# Antibody mutations at an acidic loop of a response regulator

A glutamate in an acidic loop, beside a patch of hydrophobic helix residues, marked the binding site on a response regulator transcription factor from Chitinophagaceae. The binder was an antibody Fv. All structures were computer models, and all effects on binding were predicted from them, not measured.

Target sequence: MKKVMIIEDDEAILDALSIIFTRAGYETSGFINGNFLLEGEFDIPDLFVIDKLLLGVDGLDICKYLKGLPATQHLPIIILSATPYLQEQVKRAGADGYLEKPFSNNNLLQLAEDLLNGTNRPLH

Starting antibody: VH: EVQLVESGGGLIQPGGSLRLSCAASGLTIKKKALHWVRQAPGKGLEWVSVLMYNGPPEYADSVKGRFTISRNNSKNTLYLQMNSLRAEDTAIYYCARIKNGSFESWGQGTLVTVSS VL: DIQMTQSPSSVSASVGDRVTITCRASQGISSYLAWYQQKPGKAPQLLIYAADKLHSGVPPRFSGSGSGTDFTLTITSLQPEDFASYYCQQFHFPSSVTFGGGTKVEIK

The predicted pose of the binder on its target:
Amino acid sequence: MKKVMIIEDDEAILDALSIIFTRAGYETSGFINGNFLLEGEFDIPDLFVIDKLLLGVDGLDICKYLKGLPATQHLPIIILSATPYLQEQVKRAGADGYLEKPFSNNNLLQLAEDLLNGTNRPLH
Amino acid sequence: EVQLVESGGGLIQPGGSLRLSCAASGLTIKKKALHWVRQAPGKGLEWVSVLMYNGPPEYADSVKGRFTISRNNSKNTLYLQMNSLRAEDTAIYYCARIKNGSFESWGQGTLVTVSS
Amino acid sequence: DIQMTQSPSSVSASVGDRVTITCRASQGISSYLAWYQQKPGKAPQLLIYAADKLHSGVPPRFSGSGSGTDFTLTITSLQPEDFASYYCQQFHFPSSVTFGGGTKVEIK
């Protein structure tokens, strides 16, 4: 069973994302902010799904941090954003996927499946 | 109940070396980001270093290259190796645990005096 | 690094006074700001985290406010035990931690 970590500061959206992935057969863990990543031990998932705006922490900075760590640098990261036109910023941060809100459940699950199965689609 | 107890401070000449220890109880030091913070006599607080759970250590520019943070998991103890000590390193050194972006737990501090 | 400018550096006050201490960040830090109290010869103690949230056991006469770059600690009715030094501190990923220069609150 693949593990997905979801970082989203809106609790209703976090719950919805958790249900989407759980119904698709994933084990999920959900957090309303990213500070715990820097404060102590966290379980390493197979996939990260990170909102760009997280209570004063830019989700792209978390992406850069994770891509700089030996334990997580090869793990796929999807960035979610309500702000359009972030493709180049997301690519520079090392993210493997990017979705603008709102998005369909199918598009999110397909991107996750593609990234987890090694079928990478370059961000352009 | 978290307790942090610093030790290893003392008087040292400039250019000397000293190793500080911070013994922890009530938390597993391996699983936490732990910090050193210092305070020169009559001065404010200055962040020194962090040992991350899952990342490289970080240092203040004033100590980078001279100080090394480390831990011994079996002793549940954090260390600060201080080399090439200078008069401006004279301070009380605290270890502290960050949680929710803040230092909730502090040790009592250990005094380092760098003087001829 | 994010610089924290804290003012005033000291204040003389009487029991019952309202005391206001400010802290300014050199760039936006959202609400990632903490306040500490330090009594002579003691380690700092957390008062407020996340700009406006009281740490457990902190009396309600302490309050924090602000976001972005400008932050305030207020003591609404100063008590004898409140004569101490106060520090702000930021933690903004991935930057290092920085502290304000401190404010000494002295009895008049």
């Amino acid at each position: 069973m693949k593990k997905v970590m979801i970082i989203e500061d809106d609790e209703a959206i976090l719950d919805a994302l958790s249900i989407i992935f759980t119904r698709a057969g994933y084990e999920t863990s959900g957090f309303i902010n990213g500070n715990f990543l820097l404060e102590g031990e966290f379980d390493i998932p197979d996939l990260f799904v990170i909102d760009k705006l997280l209570l004063g922490v830019d989700g792209l900075d978390i992406c850069k941090y994770l891509k700089g760590l030996p334990a997580t640098q090869h793990l796929p990261i999807i960035i979610l954003s309500a702000t359009p036109y972030l493709q180049e910023q997301v690519k520079r941060a090392g993210a493997d996927g990017y979705l603008e809100k709102p998005f369909s459940n199918n598009n999110l699950l397909q991107l996750a499946e593609d990234l987890l199965n090694g079928t990478n689609r370059p961000l352009h | 109940e978290v307790q942090l107890v610093e030790s290893g401070g003392g008087l040292i000449q400039p250019g000397g070396s000293l190793r500080l220890s911070c013994a922890a109880s009530g938390l597993t030091i391996k699983k936490k980001a732990l910090h050193w913070v210092r305070q020169a006599p009559g001065k404010g607080l200055e962040w020194v270093s962090v040992l991350m759970y899952n990342g490289p250590p970080e240092y203040a520019d004033s100590v980078k290259g001279r100080f090394t943070i480390s831990r011994n998991n079996s002793k549940n103890t954090l260390y600060l190796q201080m080399n090439s000590l200078r008069a401006e390193d004279t301070a009380i050194y605290y270890c502290a645990r960050i949680k929710n972006g803040s230092f909730e737990s502090w040790g009592q501090g250990t005094l380092v005096t760098v003087s001829s | 690094d994010i610089q924290m400018t804290q003012s005033p550096s000291s204040v003389s006050a009487s029991v019952g006074d309202r005391v206001t201490i400010t802290c300014r960040a050199s760039q936006g830090i959202s609400s990632y700001l903490a306040w500490y109290q330090q009594k002579p010869g003691k380690a700092p103690q957390l008062l407020i985290y996340a700009a406006d949230k009281l740490h457990s056991g902190v009396p309600p006469r302490f309050s924090g406010s602000g976001s972005g770059t400008d932050f305030t600690l207020t003591i609404t009715s100063l008590q004898p035990e409140d004569f101490a030094s106060y520090y702000c501190q930021q933690f903004h990923f991935p930057s290092s931690v920085t502290f304000g220069g401190g404010t000494k609150v002295e009895i008049k």

Antibody residues are labelled HC (heavy chain) or LC (light chain) and numbered sequentially along each chain; unlabelled residues belong to the target.

At the start, the loop glutamate, E41, formed a salt bridge with HC K31 and a hydrogen bond with HC Y53. HC A33 and the CDR-H3 loop contacted E39, while LC F93 lay against L38, V57, D61, I62 and Y65. Each design was built from, and compared with, the best design so far.

## HC K32Q and HC I98H

Together, HC K32Q and HC I98H were expected to hurt binding. The lysine had only grazed E39 and G40, and the isoleucine had packed against E39. The variant had no reliable pose, so neither the lost positive charge nor the altered packing could be singled out. The starting design was retained.

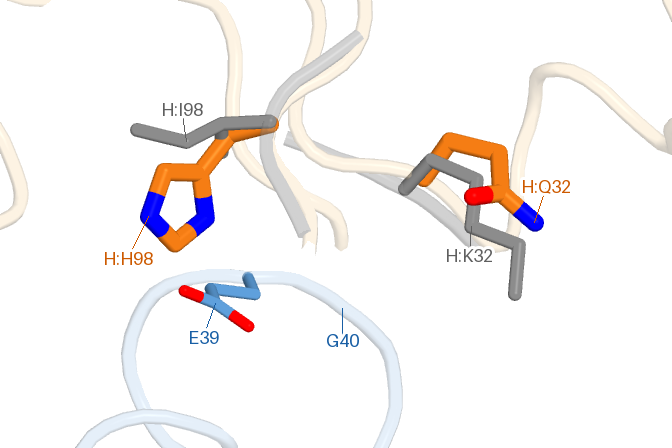
HC I98H and HC K32Q laid onto the earlier pose near E39 and G40, with old side chains gray, new ones orange and target residues blue. Each close-up shows one of several predicted models, with close polar atoms joined by dashes; some don't hold up in repeat predictions, and the text doesn't count them.

## HC A33G and LC F93T

Pairing HC A33G with LC F93T was also predicted to hurt. The alanine had packed on E39 and shared a backbone hydrogen bond with it. No dependable pose emerged, and both mutations were dropped. A small, polar threonine may have covered the patch around L38 and I62 less well than phenylalanine, although this pair did not isolate that effect.

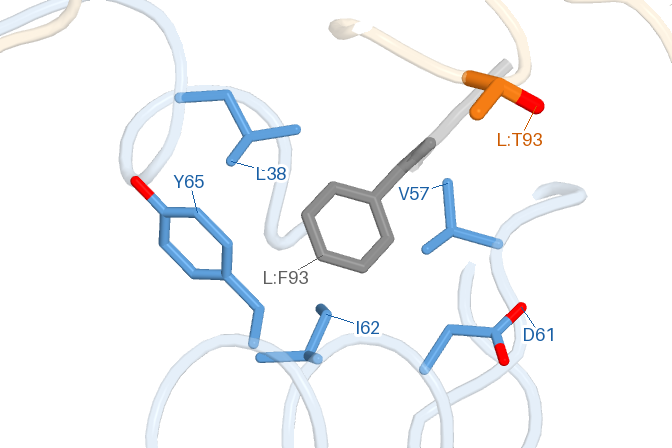
LC F93T laid onto the earlier pose, with L38, V57, D61, I62 and Y65.

## HC N54Q

HC N54Q was expected to help and became the best design so far. The asparagine in CDR-H2 had brushed Y65, L69 and A71; glutamine, one methylene longer, also reached F42. Such faint contacts did not clearly explain the gain.

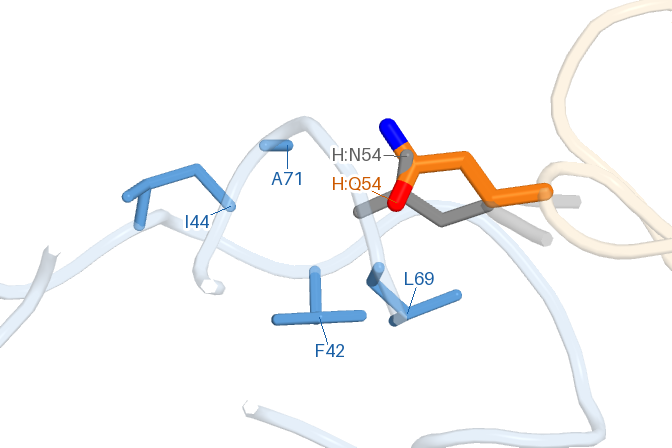
HC N54Q with F42, I44, L69 and A71.

## HC A33Y

On its own, HC A33Y was expected to hurt greatly, and it was discarded. Alanine in this CDR-H1 position had sat close enough to E39 for their backbones to bond. With tyrosine, no pose could be assigned with confidence, probably because the ring did not fit so tight a space.

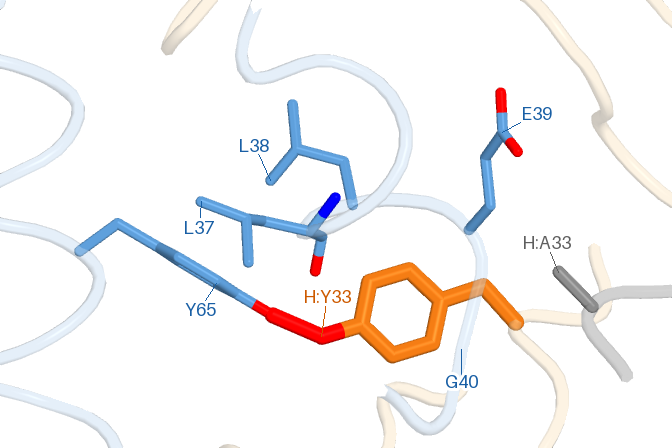
HC A33Y with L37, L38, E39, G40 and Y65.

## HC G55L and LC F93W

The combination of HC G55L and LC F93W was predicted to help, and both were carried forward. The glycine had scarcely reached L69, whereas leucine packed against L37 and F42. Tryptophan in CDR-L3 kept the phenylalanine's contacts with G34, L37, L38, D61, I62 and Y65 and its backbone hydrogen bond to N35, and it added V57. Either mutation may have contributed by burying more hydrophobic surface. Meanwhile, E41 lost its contacts with HC K31 and gained others with HC K32 and HC A33.

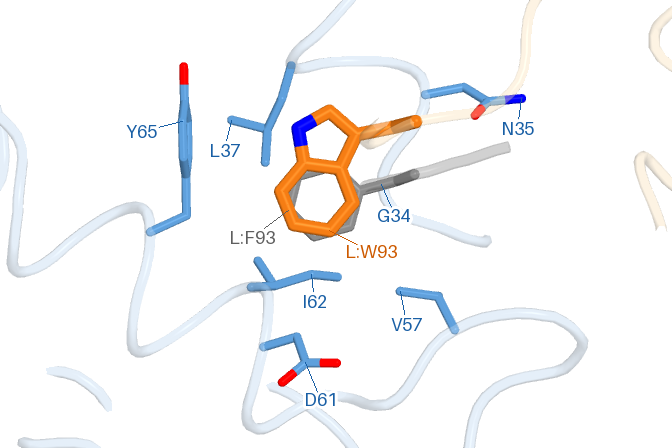
LC F93W with G34, N35, L37, V57, D61, I62 and Y65.

## HC V50L and HC G101E

HC V50L with HC G101E was expected to hurt, so neither was kept. Leucine reached L38, where valine had made no steady contact. Glutamate replaced a glycine that had grazed E39, and formed hydrogen bonds to N35 and, through backbone, to E39. HC L55 shifted from L37 to L69. The added contacts did not account for the loss, though a negative charge beside E39 may have been unfavorable.

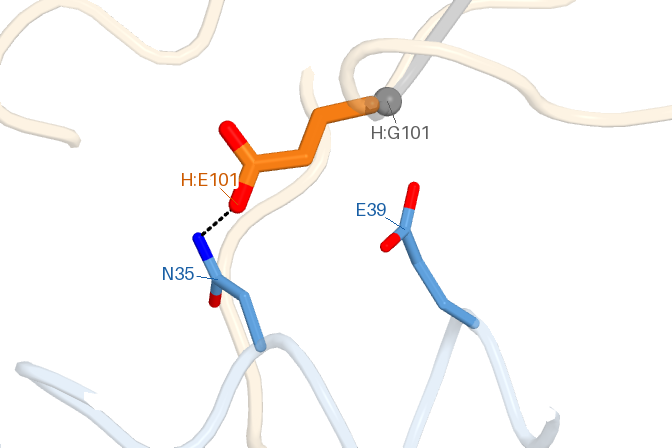
HC G101E with N35 and E39.

## LC Y32F and LC F91H

Introducing LC Y32F and LC F91H was predicted to hurt severely, and the design was set aside. Without its hydroxyl, LC 32 lost a hydrogen bond to N33 and packed on N35 and L38 instead. Histidine at LC 91 retained the phenylalanine's packing on L38 and E39 but lost both packing and a backbone hydrogen bond at N35. HC Y53 also stopped packing on E41. A looser hold on N33 and N35 was a plausible cause.

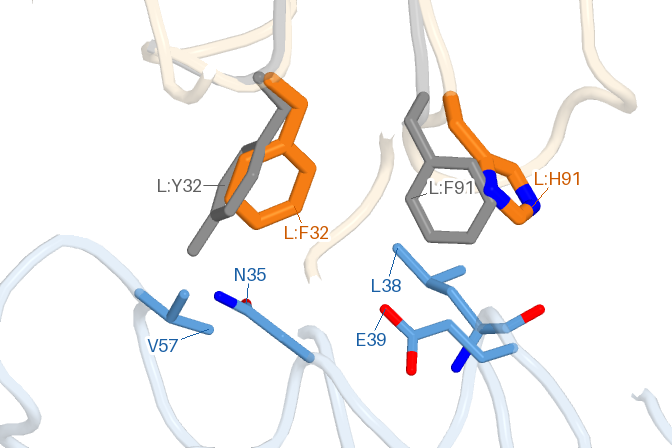
LC F91H and LC Y32F with N35, L38, E39 and V57, with the old binder laid onto the new pose.

## HC A33G, HC Y53K and LC F91H

With HC A33G, HC Y53K and LC F91H, predicted binding was about unchanged, and the best design so far stood. Glycine kept the backbone hydrogen bond to E41 but gave up the alanine's packing there. Lysine preserved the tyrosine's contacts with G40 and E41 and added a salt bridge to D43. Histidine held N35 but lost L38 and E39. Gains and losses may have cancelled.

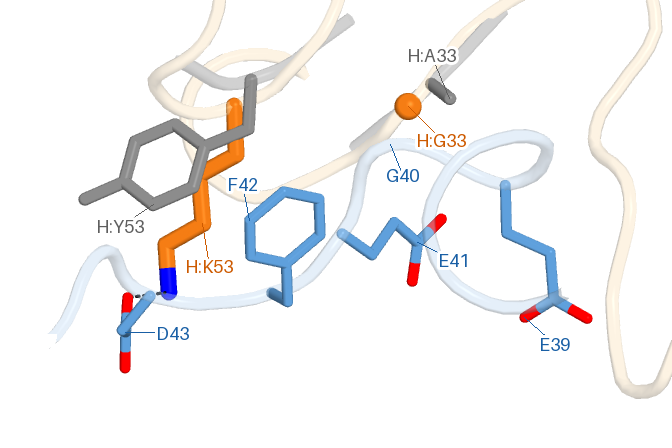
HC Y53K and HC A33G with E39, G40, E41, F42 and D43.

## HC R97W, LC F91H and LC H92V

The set of HC R97W, LC F91H and LC H92V was expected to hurt and was not adopted. The arginine's salt bridge to E41 disappeared, and tryptophan found no stable contact, although HC K32 now paired with E41. LC H91 packed only on L38. At LC 92, histidine had rested on G56, whereas valine merely brushed N35 and L38. Each position lost contacts, so any could have contributed.

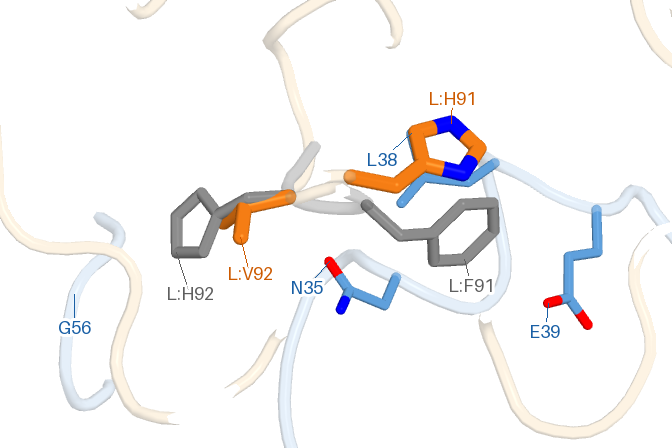
LC F91H and LC H92V with N35, L38, E39 and G56.

## HC L55D and LC W93F

HC L55D, combined with the reversion LC W93F, was expected to hurt substantially, and both were rejected. No reliable pose remained. Phenylalanine at LC 93 had been compatible with binding in earlier models, which cast suspicion on the aspartate: it put a charge where leucine had packed against L37 and F42. The smaller ring could also have mattered.

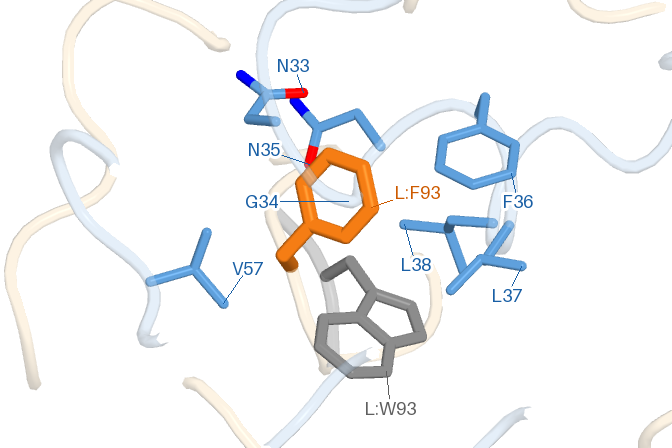
LC W93F laid onto the earlier pose, with N33, G34, N35, F36, L37, L38 and V57.

## HC Y53K, LC Y32F and LC F91H

The design carrying HC Y53K, LC Y32F and LC F91H was predicted to hurt binding and went no further. Lysine again formed a salt bridge with D43. However, LC F32 traded the N33 hydrogen bond for packing on V57, LC H91 kept only E39, and LC W93 lost G34 and its hydrogen bond to N35. The penalty was milder than for the two LC mutations alone, suggesting partial compensation by the lysine.

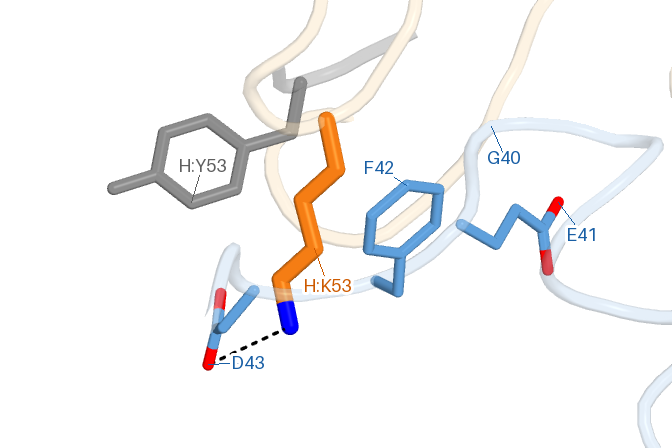
HC Y53K with G40, E41, F42 and D43.

## HC A33G, HC V50L and HC Y53K

Combining HC A33G, HC V50L and HC Y53K was expected to help, and this became the best design so far. Glycine maintained the backbone hydrogen bond to E41, leucine added packing on L38, and lysine paired with D43. HC H35 gained a hydrogen bond to the L38 backbone, and HC L55 moved from L37 to I44 and L69. Unlike the neutral design that shared HC G33 and HC K53, this one had HC L50 and kept LC F91, so better coverage of L38 may have made the difference.

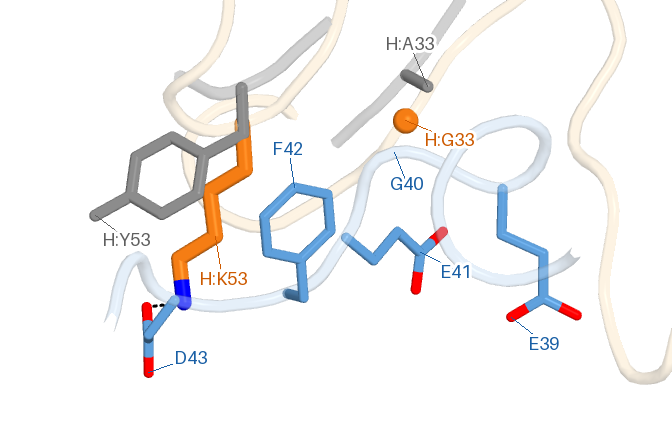
HC Y53K and HC A33G with E39, G40, E41, F42 and D43.

## HC H35I and LC Y32R

Together, HC H35I and LC Y32R were expected to hurt considerably and were not retained. The histidine had hydrogen-bonded to the L38 backbone, which an isoleucine side chain cannot do, and the tyrosine had bonded to N33. The variant lacked a trustworthy pose, and the two effects could not be separated.

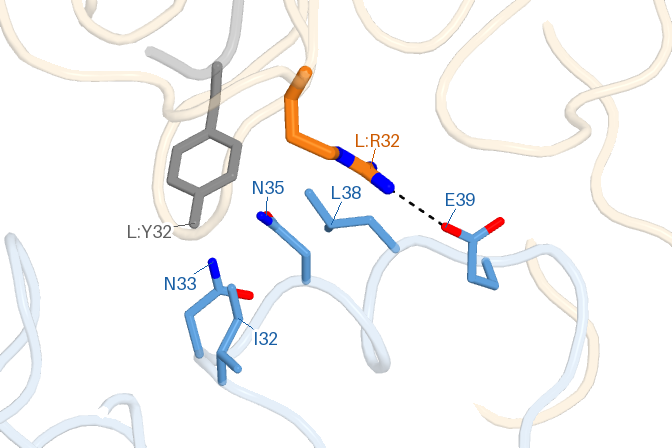
LC Y32R with I32, N33, N35, L38 and E39.

## HC N100Y

HC N100Y was expected to make little difference, so the asparagine stayed. Its backbone hydrogen bond to E39 gave way to a glancing contact from tyrosine, suggesting that this bond was dispensable.

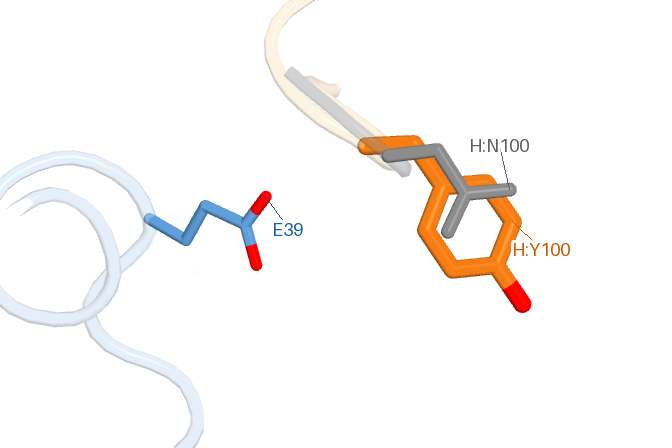
HC N100Y with E39.

## What the predictions favored

The best design overall carried HC A33G, HC V50L, HC Y53K, HC N54Q, HC G55L and LC F93W. It had a confidently modelled interface and was predicted to bind far better than the starting antibody.

Final antibody: VH: EVQLVESGGGLIQPGGSLRLSCAASGLTIKKKGLHWVRQAPGKGLEWVSLLMKQLPPEYADSVKGRFTISRNNSKNTLYLQMNSLRAEDTAIYYCARIKNGSFESWGQGTLVTVSS VL: DIQMTQSPSSVSASVGDRVTITCRASQGISSYLAWYQQKPGKAPQLLIYAADKLHSGVPPRFSGSGSGTDFTLTITSLQPEDFASYYCQQFHWPSSVTFGGGTKVEIK

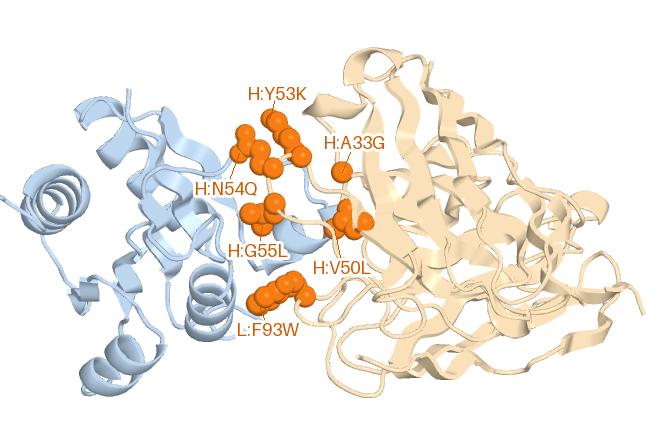
The whole final complex, with the target pale blue, the binder pale orange and side chains that differ from the start as orange spheres.

At the acidic loop, the predictions favored positive partners, with HC R97 at E41 and HC K53 at D43, and a small residue at HC 33 that let the backbone approach. On the hydrophobic surface they favored nonpolar side chains: LC W93 across L37, L38, V57, I62 and Y65, HC L50 and LC F91 on L38, and HC L55 against F42, I44 and L69. Polar side chains completed the interface, with hydrogen bonds from LC Y32 to N33, HC H35 to the L38 backbone, HC Q54 to the I44 backbone and HC E58 to Y65.

The clearest thing to avoid was a bulky ring at HC 33. The models also argued against acidic residues at HC 55 or HC 101, threonine at LC 93, histidine at LC 91 and replacing LC Y32, although these were tested only alongside other mutations.